Designing a minibinder against a FeoA-like domain from Vallitalea

The target, from a Vallitalea protein containing a ferrous iron transporter FeoA-like domain: MTLDEGKNKEIFIVDDIKQNKKMKKRLQDMGLTKGTSIKILSNNTGGSFILNIRGSRVVIGKTVAEKIYVQPSKHKVFNLNAVGNAC

The starting design, a 91-residue minibinder: SSMADLLREPAKMPMFFDSEEQAEVVRRGALELAEIVDKAPGLSLRELKRIARRLIRRIARERAPKLSSKAVKEAANALVEIIEYAWEELQ

Here is the predicted structure of the unmutated complex.
């Protein structure tokens, strides 16, 4: 699924980024890398997003989020260093 | 005010849009809204969102007139999400 399809307050695992090289690098430098947990902090309009990425808050437009591929997290606790589950 | 302070935070946050002009419009909108909130405390959530959309459309028309209507709507939605986030933080 793409990140723009994610619901408010849900946690996702980054799978792939289908952006141009410059945008992809900017996103990865913020910690948006494959396997990283991210949380949608605000998506009430479905048009743009506030995310938590490794403790940092960022704003992302819908057209950028449409090219970020994610999986729903099986863990219900947002944590950069999740404990208790050997995944 | 606390709302105005929270609106000023996103002006310094990383923003990711296809167009850099969208990010500039959102940042300016957040700062202008913060000034409005400082002078008019007690605005409701609905009022803040309505003002935000008007601000973004005006700022885009004046400073980024080449943005498509989709890009302007995306910028407006971003400021609305900032308001929603700030409102929730104050509850």
């Amino acid at each position: 699924m793409t990140l723009d399809e994610g619901k408010n307050k849900e946690i996702f695992i980054v799978d792939d980024i289908k952006q141009n090289k410059k945008m992809k690098k900017r996103l990865q430098d913020m910690g948006l890398t494959k396997g990283t947990s991210i949380k949608i902090l605000s998506n009430n309009t479905g048009g743009s997003f506030i995310l938590n990425i490794r403790g940092s808050r960022v704003v992302i437009g819908k057209t950028v989020a449409e090219k970020i591929y994610v999986q729903p997290s099986k863990h219900k606790v947002f944590n950069l260093n999740a404990v208790g589950n050997a995944c | 005010s606390s709302m105005a302070d929270l609106l000023r935070e996103p002006a310094k946050m990383p923003m990711f849009f296809d167009s850099e002009e969208q990010a500039e419009v959102v940042r300016r909108g957040a700062l202008e809204l913060a000034e409005i909130v400082d002078k008019a405390p007690g605005l409701s959530l609905r009022e803040l969102k309505r003002i935000a959309r008007r601000l973004i459309r005006r700022i885009a028309r004046e400073r980024a007139p080449k943005l498509s209507s989709k890009a302007v709507k995306e910028a407006a939605n971003a400021l609305v999400e900032i308001i929603e986030y700030a409102w929730e933080e104050l509850q």

The site comprises a target strand from Arg57 to Gly61, neighbouring helices bearing Met23, Arg26, Met30 and Thr63, and a polar stretch from Ser42 to Gly47. The binder meets it mainly with the loop after its first helix and with its fourth helix. All structures and binding effects here come from calculation, not experiment.

What do M15V and F16L do together? The binder's Met15 lies against target Val59, and its Phe16 among target Met23, Arg26, Leu27, Met30, Val58 and Ile60. Predicted affinity decreases. Val15 loses a backbone-mediated hydrogen bond to target Arg26, and Leu16 no longer reaches Arg26 or Val58. Either loss could be responsible.

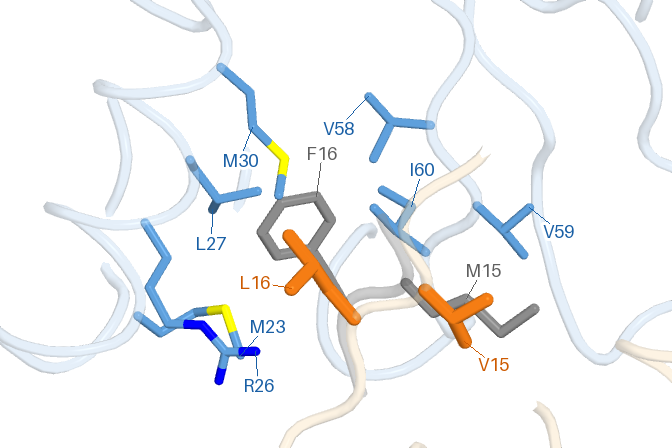
F16L and M15V near target Met23, Arg26, Met30 and Val59, with old side chains gray, new ones orange and target residues blue. Each close-up shows one of several predicted models, with close polar atoms joined by dashes; the text counts only contacts that most of the models share.

How does F17Q with A40E fare? Binder Phe17 covers target Val59 and Gly61, while Ala40 has no lasting contact. The modelled interaction gets much weaker. Gln17 only grazes the strand and Glu40 stays free, so the lost aromatic packing is the likelier cause, though it is not tested alone.

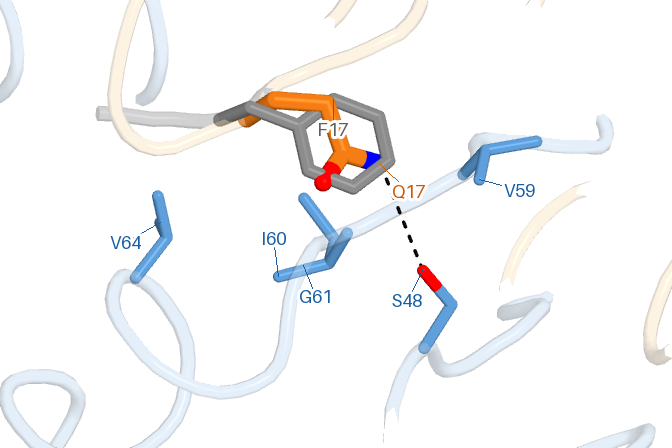
F17Q near target Val59, Ile60 and Gly61.

Does M3L matter? Met3, in the binder's first helix, makes no regular contact with the target. The edit is predicted to be harmful. Leu3 makes none either, so contacts do not explain the result.

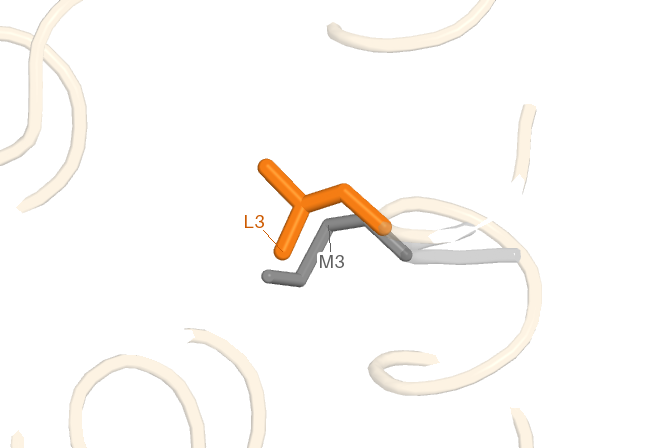
M3L, with no target residue close enough to draw.

What follows from P14N? Binder Pro14 rests against target Met30 and Val58 and forms a backbone hydrogen bond with Val59. The calculation disfavors the edit. Asn14 keeps that bond but loses Val58; proline's rigid, nonpolar ring probably suits this patch better.

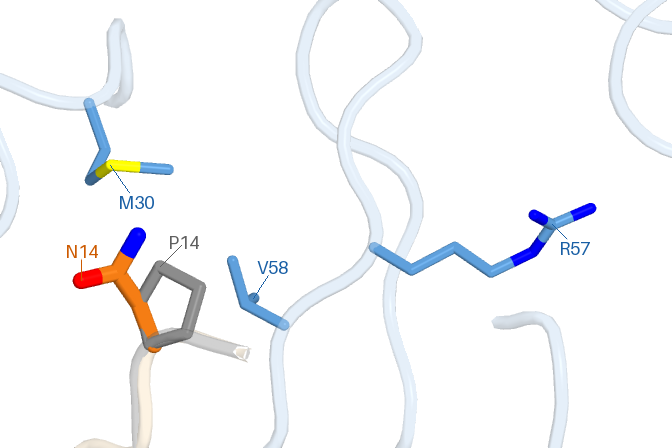
P14N near target Met30, Arg57 and Val58.

What about E9Y, A78R and I82V at once? Binder Glu9 forms a salt bridge with target Arg57, Ala78 skims Ser48 and Val59, and Ile82 contacts Ile50. Predicted affinity decreases sharply. The binder cannot be placed reliably, so new contacts are unknown. Crowding by arginine in alanine's small space is one possibility.

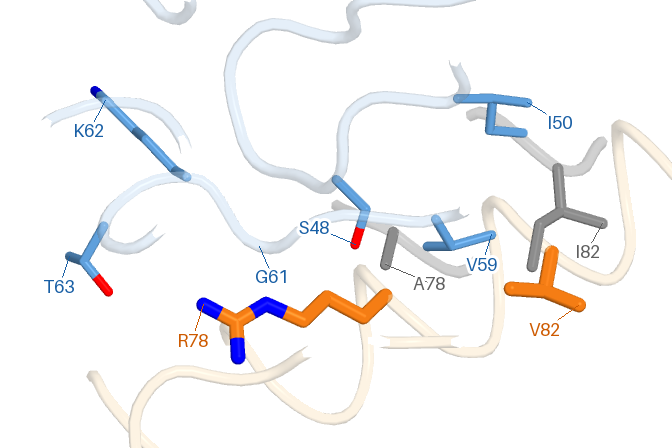
A78R and I82V near target Ser48, Ile50 and Val59.

How do F16I, A78G and E84F combine? Binder Phe16 occupies the largely hydrophobic patch around target Met23 and Met30, Ala78 grazes Ser48 and Val59, and Glu84 lies against Asn44. Predicted affinity is about unchanged, and the starting design remains the running best. Ile16 trades target Val58 and Ile60 for Val64, Gly78 brushes only Ser48, and Phe84 keeps Asn44. Opposing effects may be cancelling.

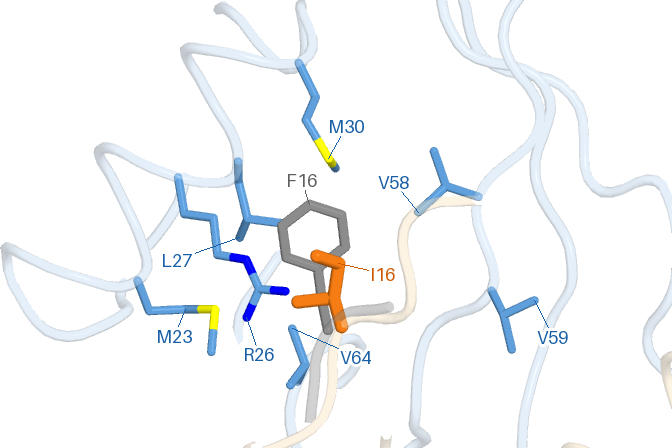
F16I near target Met23, Met30, Val58 and Val64.

What happens with E74W and E81Q? Binder Glu74 hydrogen-bonds to target Ser48, Lys62 and Thr63, and Glu81 to the stretch from Ser42 to Thr45. The variant is strongly disfavored by the calculation. Trp74 merely leans on Lys62, and Gln81 retains hydrogen bonds only to Ser42. Both sites offer backbone NH and hydroxyl groups, which probably prefer carboxylate partners.

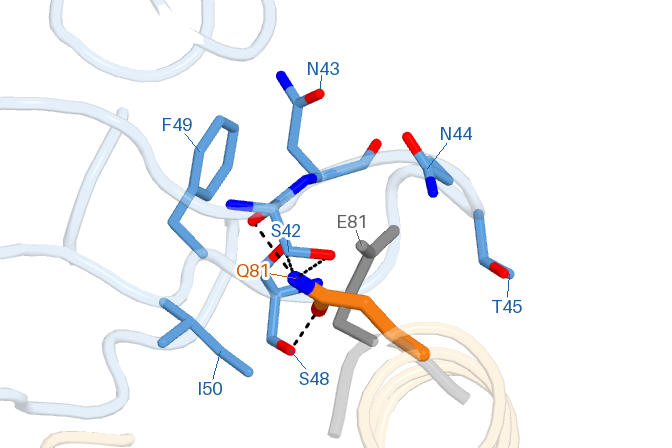
E81Q near target Ser42, Asn43, Asn44 and Thr45.

What do F16I and E84F do as a pair? Again, binder Phe16 starts in the target's Met23 and Met30 patch, and Glu84 beside Asn44. Predicted affinity increases, and this variant becomes the running best. Ile16 reaches target Val64 and preserves the backbone bonds to Val59 and Gly61, while Phe84 lies against Asn44. Branched isoleucine may suit the strand-like backbone, and the ring may cover Asn44 better, but their shares cannot be separated.

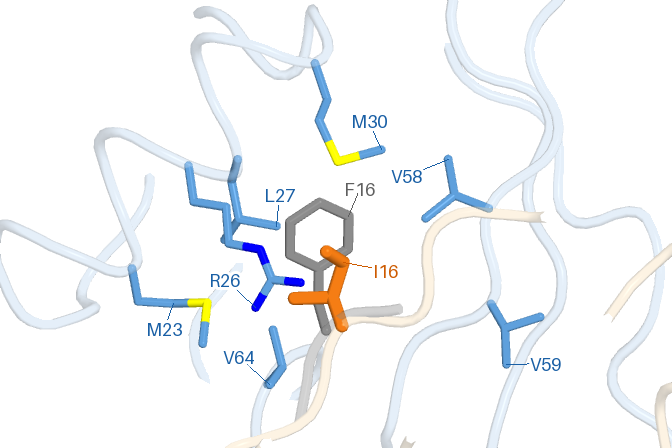
F16I near target Arg26, Leu27, Met30 and Val64.

What does M13F change? Met13, in the binder's loop, touches target Arg57. The modelled interaction gets stronger, and the edit joins the running best. Phe13 contacts both Arg57 and Val59, suggesting that a broad ring covers the strand more fully.

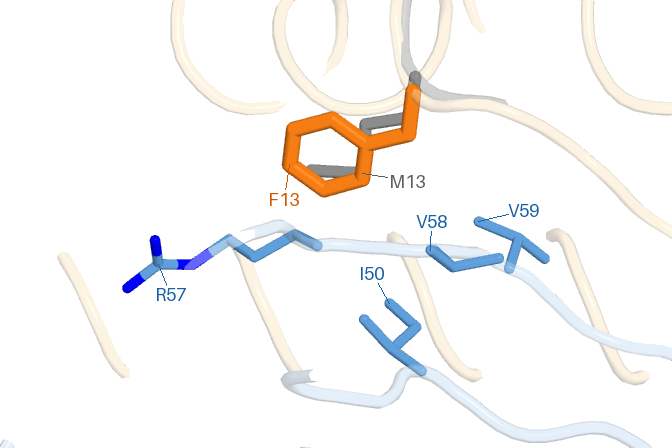
M13F near target Ile50, Arg57 and Val59.

What does A78G do alone? Binder Ala78 makes only glancing contact with target Ser48 and Val59. The edit is predicted to be harmless but no improvement, so alanine stays. Gly78 still skims Ser48, and the methyl group seems to matter little here. Yet the earlier variant containing glycine missed the gain of F16I and E84F, so its effect may depend on context.

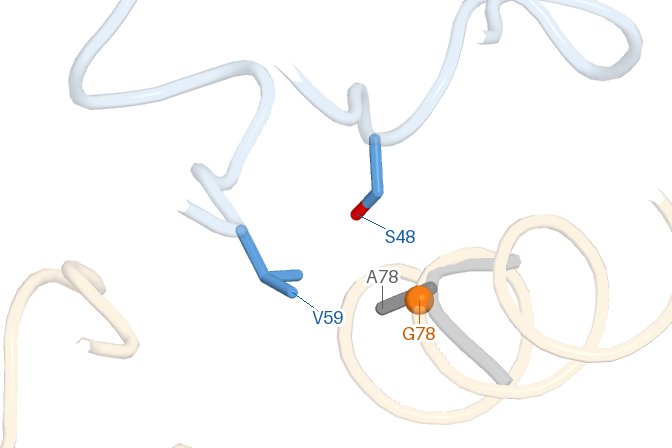
A78G near target Ser48 and Val59.

What if P14K accompanies the reversals I16F and F84E? In the running best, Pro14 touches target Met30, Ile16 touches Met23, Arg26, Met30 and Val64, and Phe84 touches Asn44. The combination is predicted to be very harmful. Lys14 and Glu84 keep the same partners, while Phe16 exchanges Val64 for Leu27 and Val58. Undoing a favored pair probably contributes, as may losing proline's rigidity.

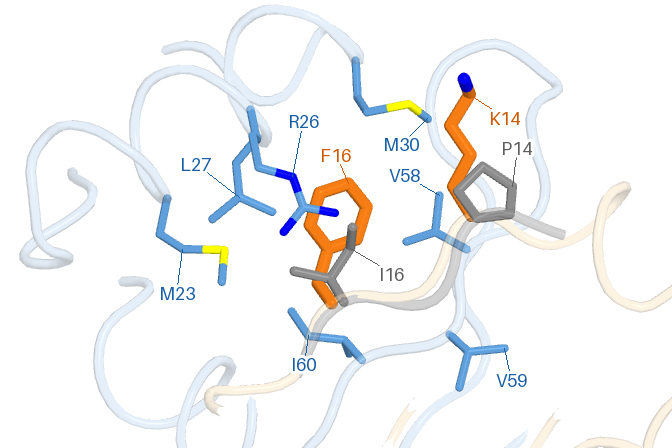
I16F and P14K near target Met23, Leu27, Met30 and Val58.

How does the charge reversal E81K fare? Binder Glu81 hydrogen-bonds to the side chains of target Ser42, Asn44 and Thr45 and to the loop's backbone. The modelled interaction gets far weaker. Lys81 keeps a bond to Ser42 and finds the backbone of Gly46, but most of the network disappears, presumably because lysine's amine cannot accept hydrogen bonds.

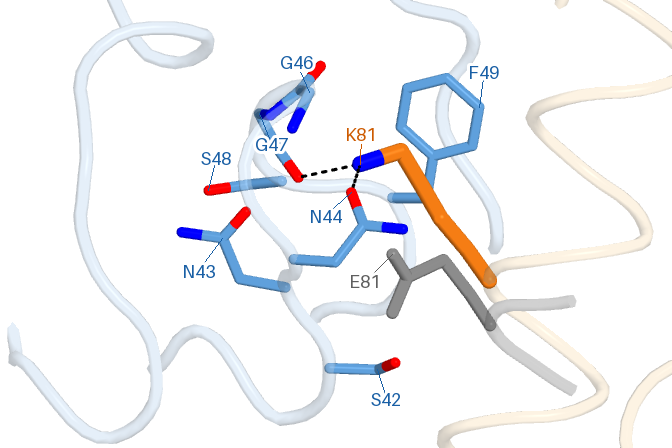
E81K near target Ser42, Asn44, Gly46 and Gly47.

And E74Y? Binder Glu74 accepts hydrogen bonds from the backbone of target Lys62 and Thr63 and from the Thr63 hydroxyl. Predicted affinity decreases. Tyr74 touches both residues but loses those bonds, keeping only the one to Ser48. As with tryptophan, a ring seems a poor substitute for a carboxylate at the start of this target helix.

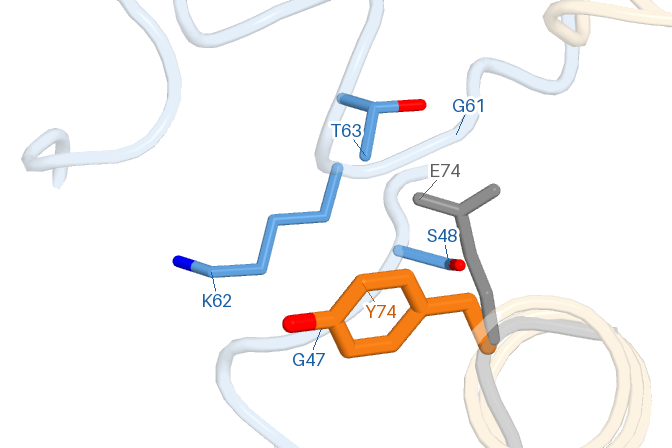
E74Y near target Ser48, Lys62 and Thr63.

What is the effect of M15Y? Binder Met15 contacts target Val59 and hydrogen-bonds to Arg26 through the backbone. The edit is disfavored by the calculation. Tyr15 keeps both interactions, and although binder Glu81 loses touch with target Ile50, the contacts offer no clear explanation.

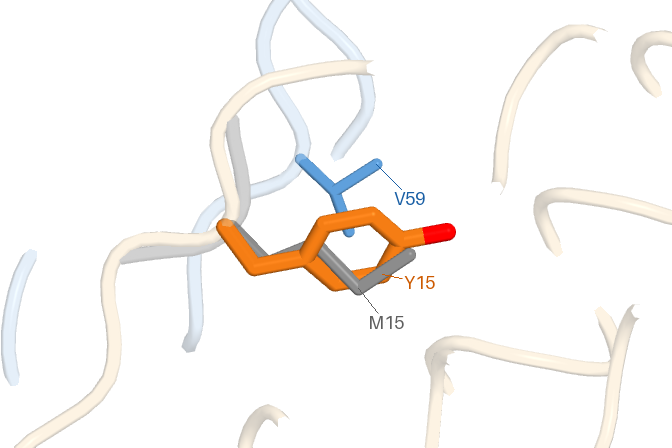
M15Y beside target Val59.

What comes of E20K? Glu20, in the binder's second helix, forms a salt bridge with target Arg26. Predicted affinity hardly moves, and the edit is not kept. Lys20 has no persistent partner, suggesting that the bridge contributes little, as is common for charge pairs exposed to water.

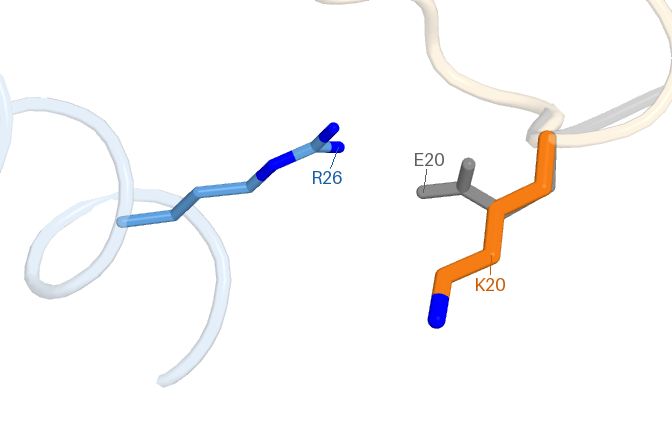
E20K beside target Arg26.

What do P10A, A40E and E89Q bring? None of the binder's Pro10, Ala40 and Glu89 consistently touches the target. Together the edits are predicted to be helpful, and all enter the running best. The new residues also stay clear, so contacts give no explanation. Alanine might steady the first helix, but no edit can be credited individually.

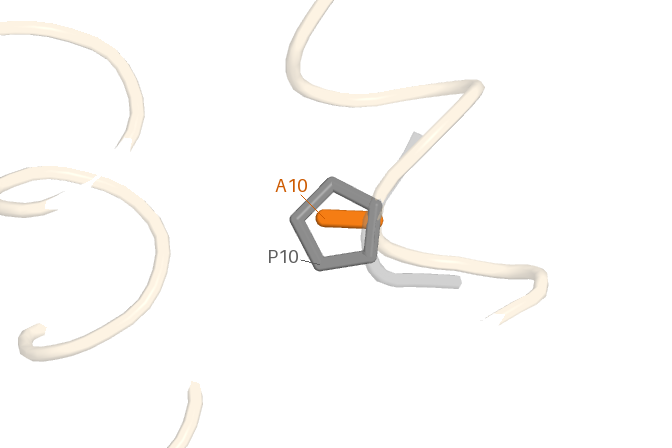
P10A, with no target residue close enough to draw.

Does F84W make a difference? Binder Phe84 lies against target Asn44. The modelled interaction stays about as strong, so phenylalanine remains. Trp84 has the same partner, and its extra surface apparently finds nothing more to cover.

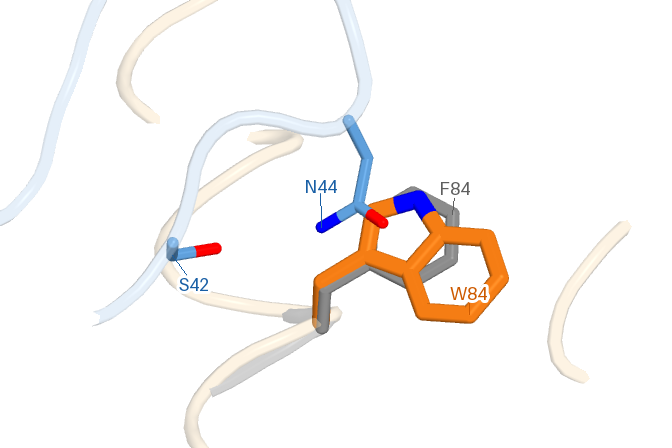
F84W near target Ser42 and Asn44.

The best design overall carries P10A, M13F, F16I, A40E, E84F and E89Q. Its predicted affinity is much higher than the starting design's, and its interface is modelled with confidence.

Its sequence is: SSMADLLREAAKFPMIFDSEEQAEVVRRGALELAEIVDKEPGLSLRELKRIARRLIRRIARERAPKLSSKAVKEAANALVEIIFYAWEQLQ

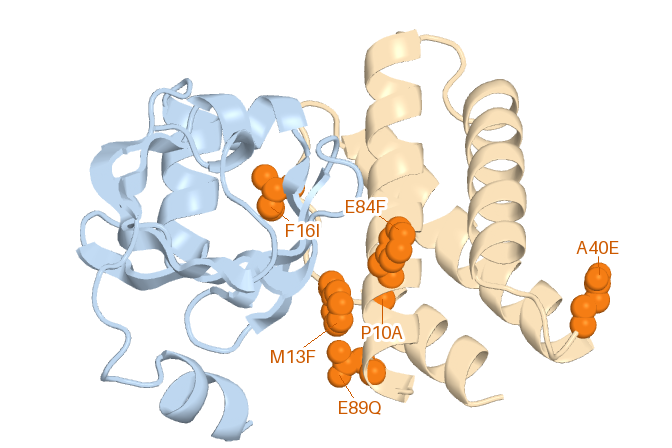
The final complex, with the target pale blue, the binder pale orange and side chains that differ from the start as orange spheres.

What does this target want from a binder? The predictions favor a nonpolar loop that pairs its backbone with target Val59 and Gly61. That means phenylalanine at binder position 13 over target Arg57 and Val59, proline at 14, methionine at 15, and probably phenylalanine at 17. Isoleucine at 16, facing target Met23, Met30 and Val64, is favored together with phenylalanine at 84 beside target Asn44, where tryptophan does about as well.

The calculations also favor two glutamates on the binder's fourth helix: Glu74 at target Lys62 and Thr63, and Glu81 along target Ser42 to Thr45. They argue against rings at binder position 74, lysine at 81, tyrosine at 15 and polar replacements at 14, and less certainly against a polar residue at 17 or a bulky one at 78. The salt bridge to target Arg26 appears dispensable, while positions away from the interface can shift predicted affinity in either direction.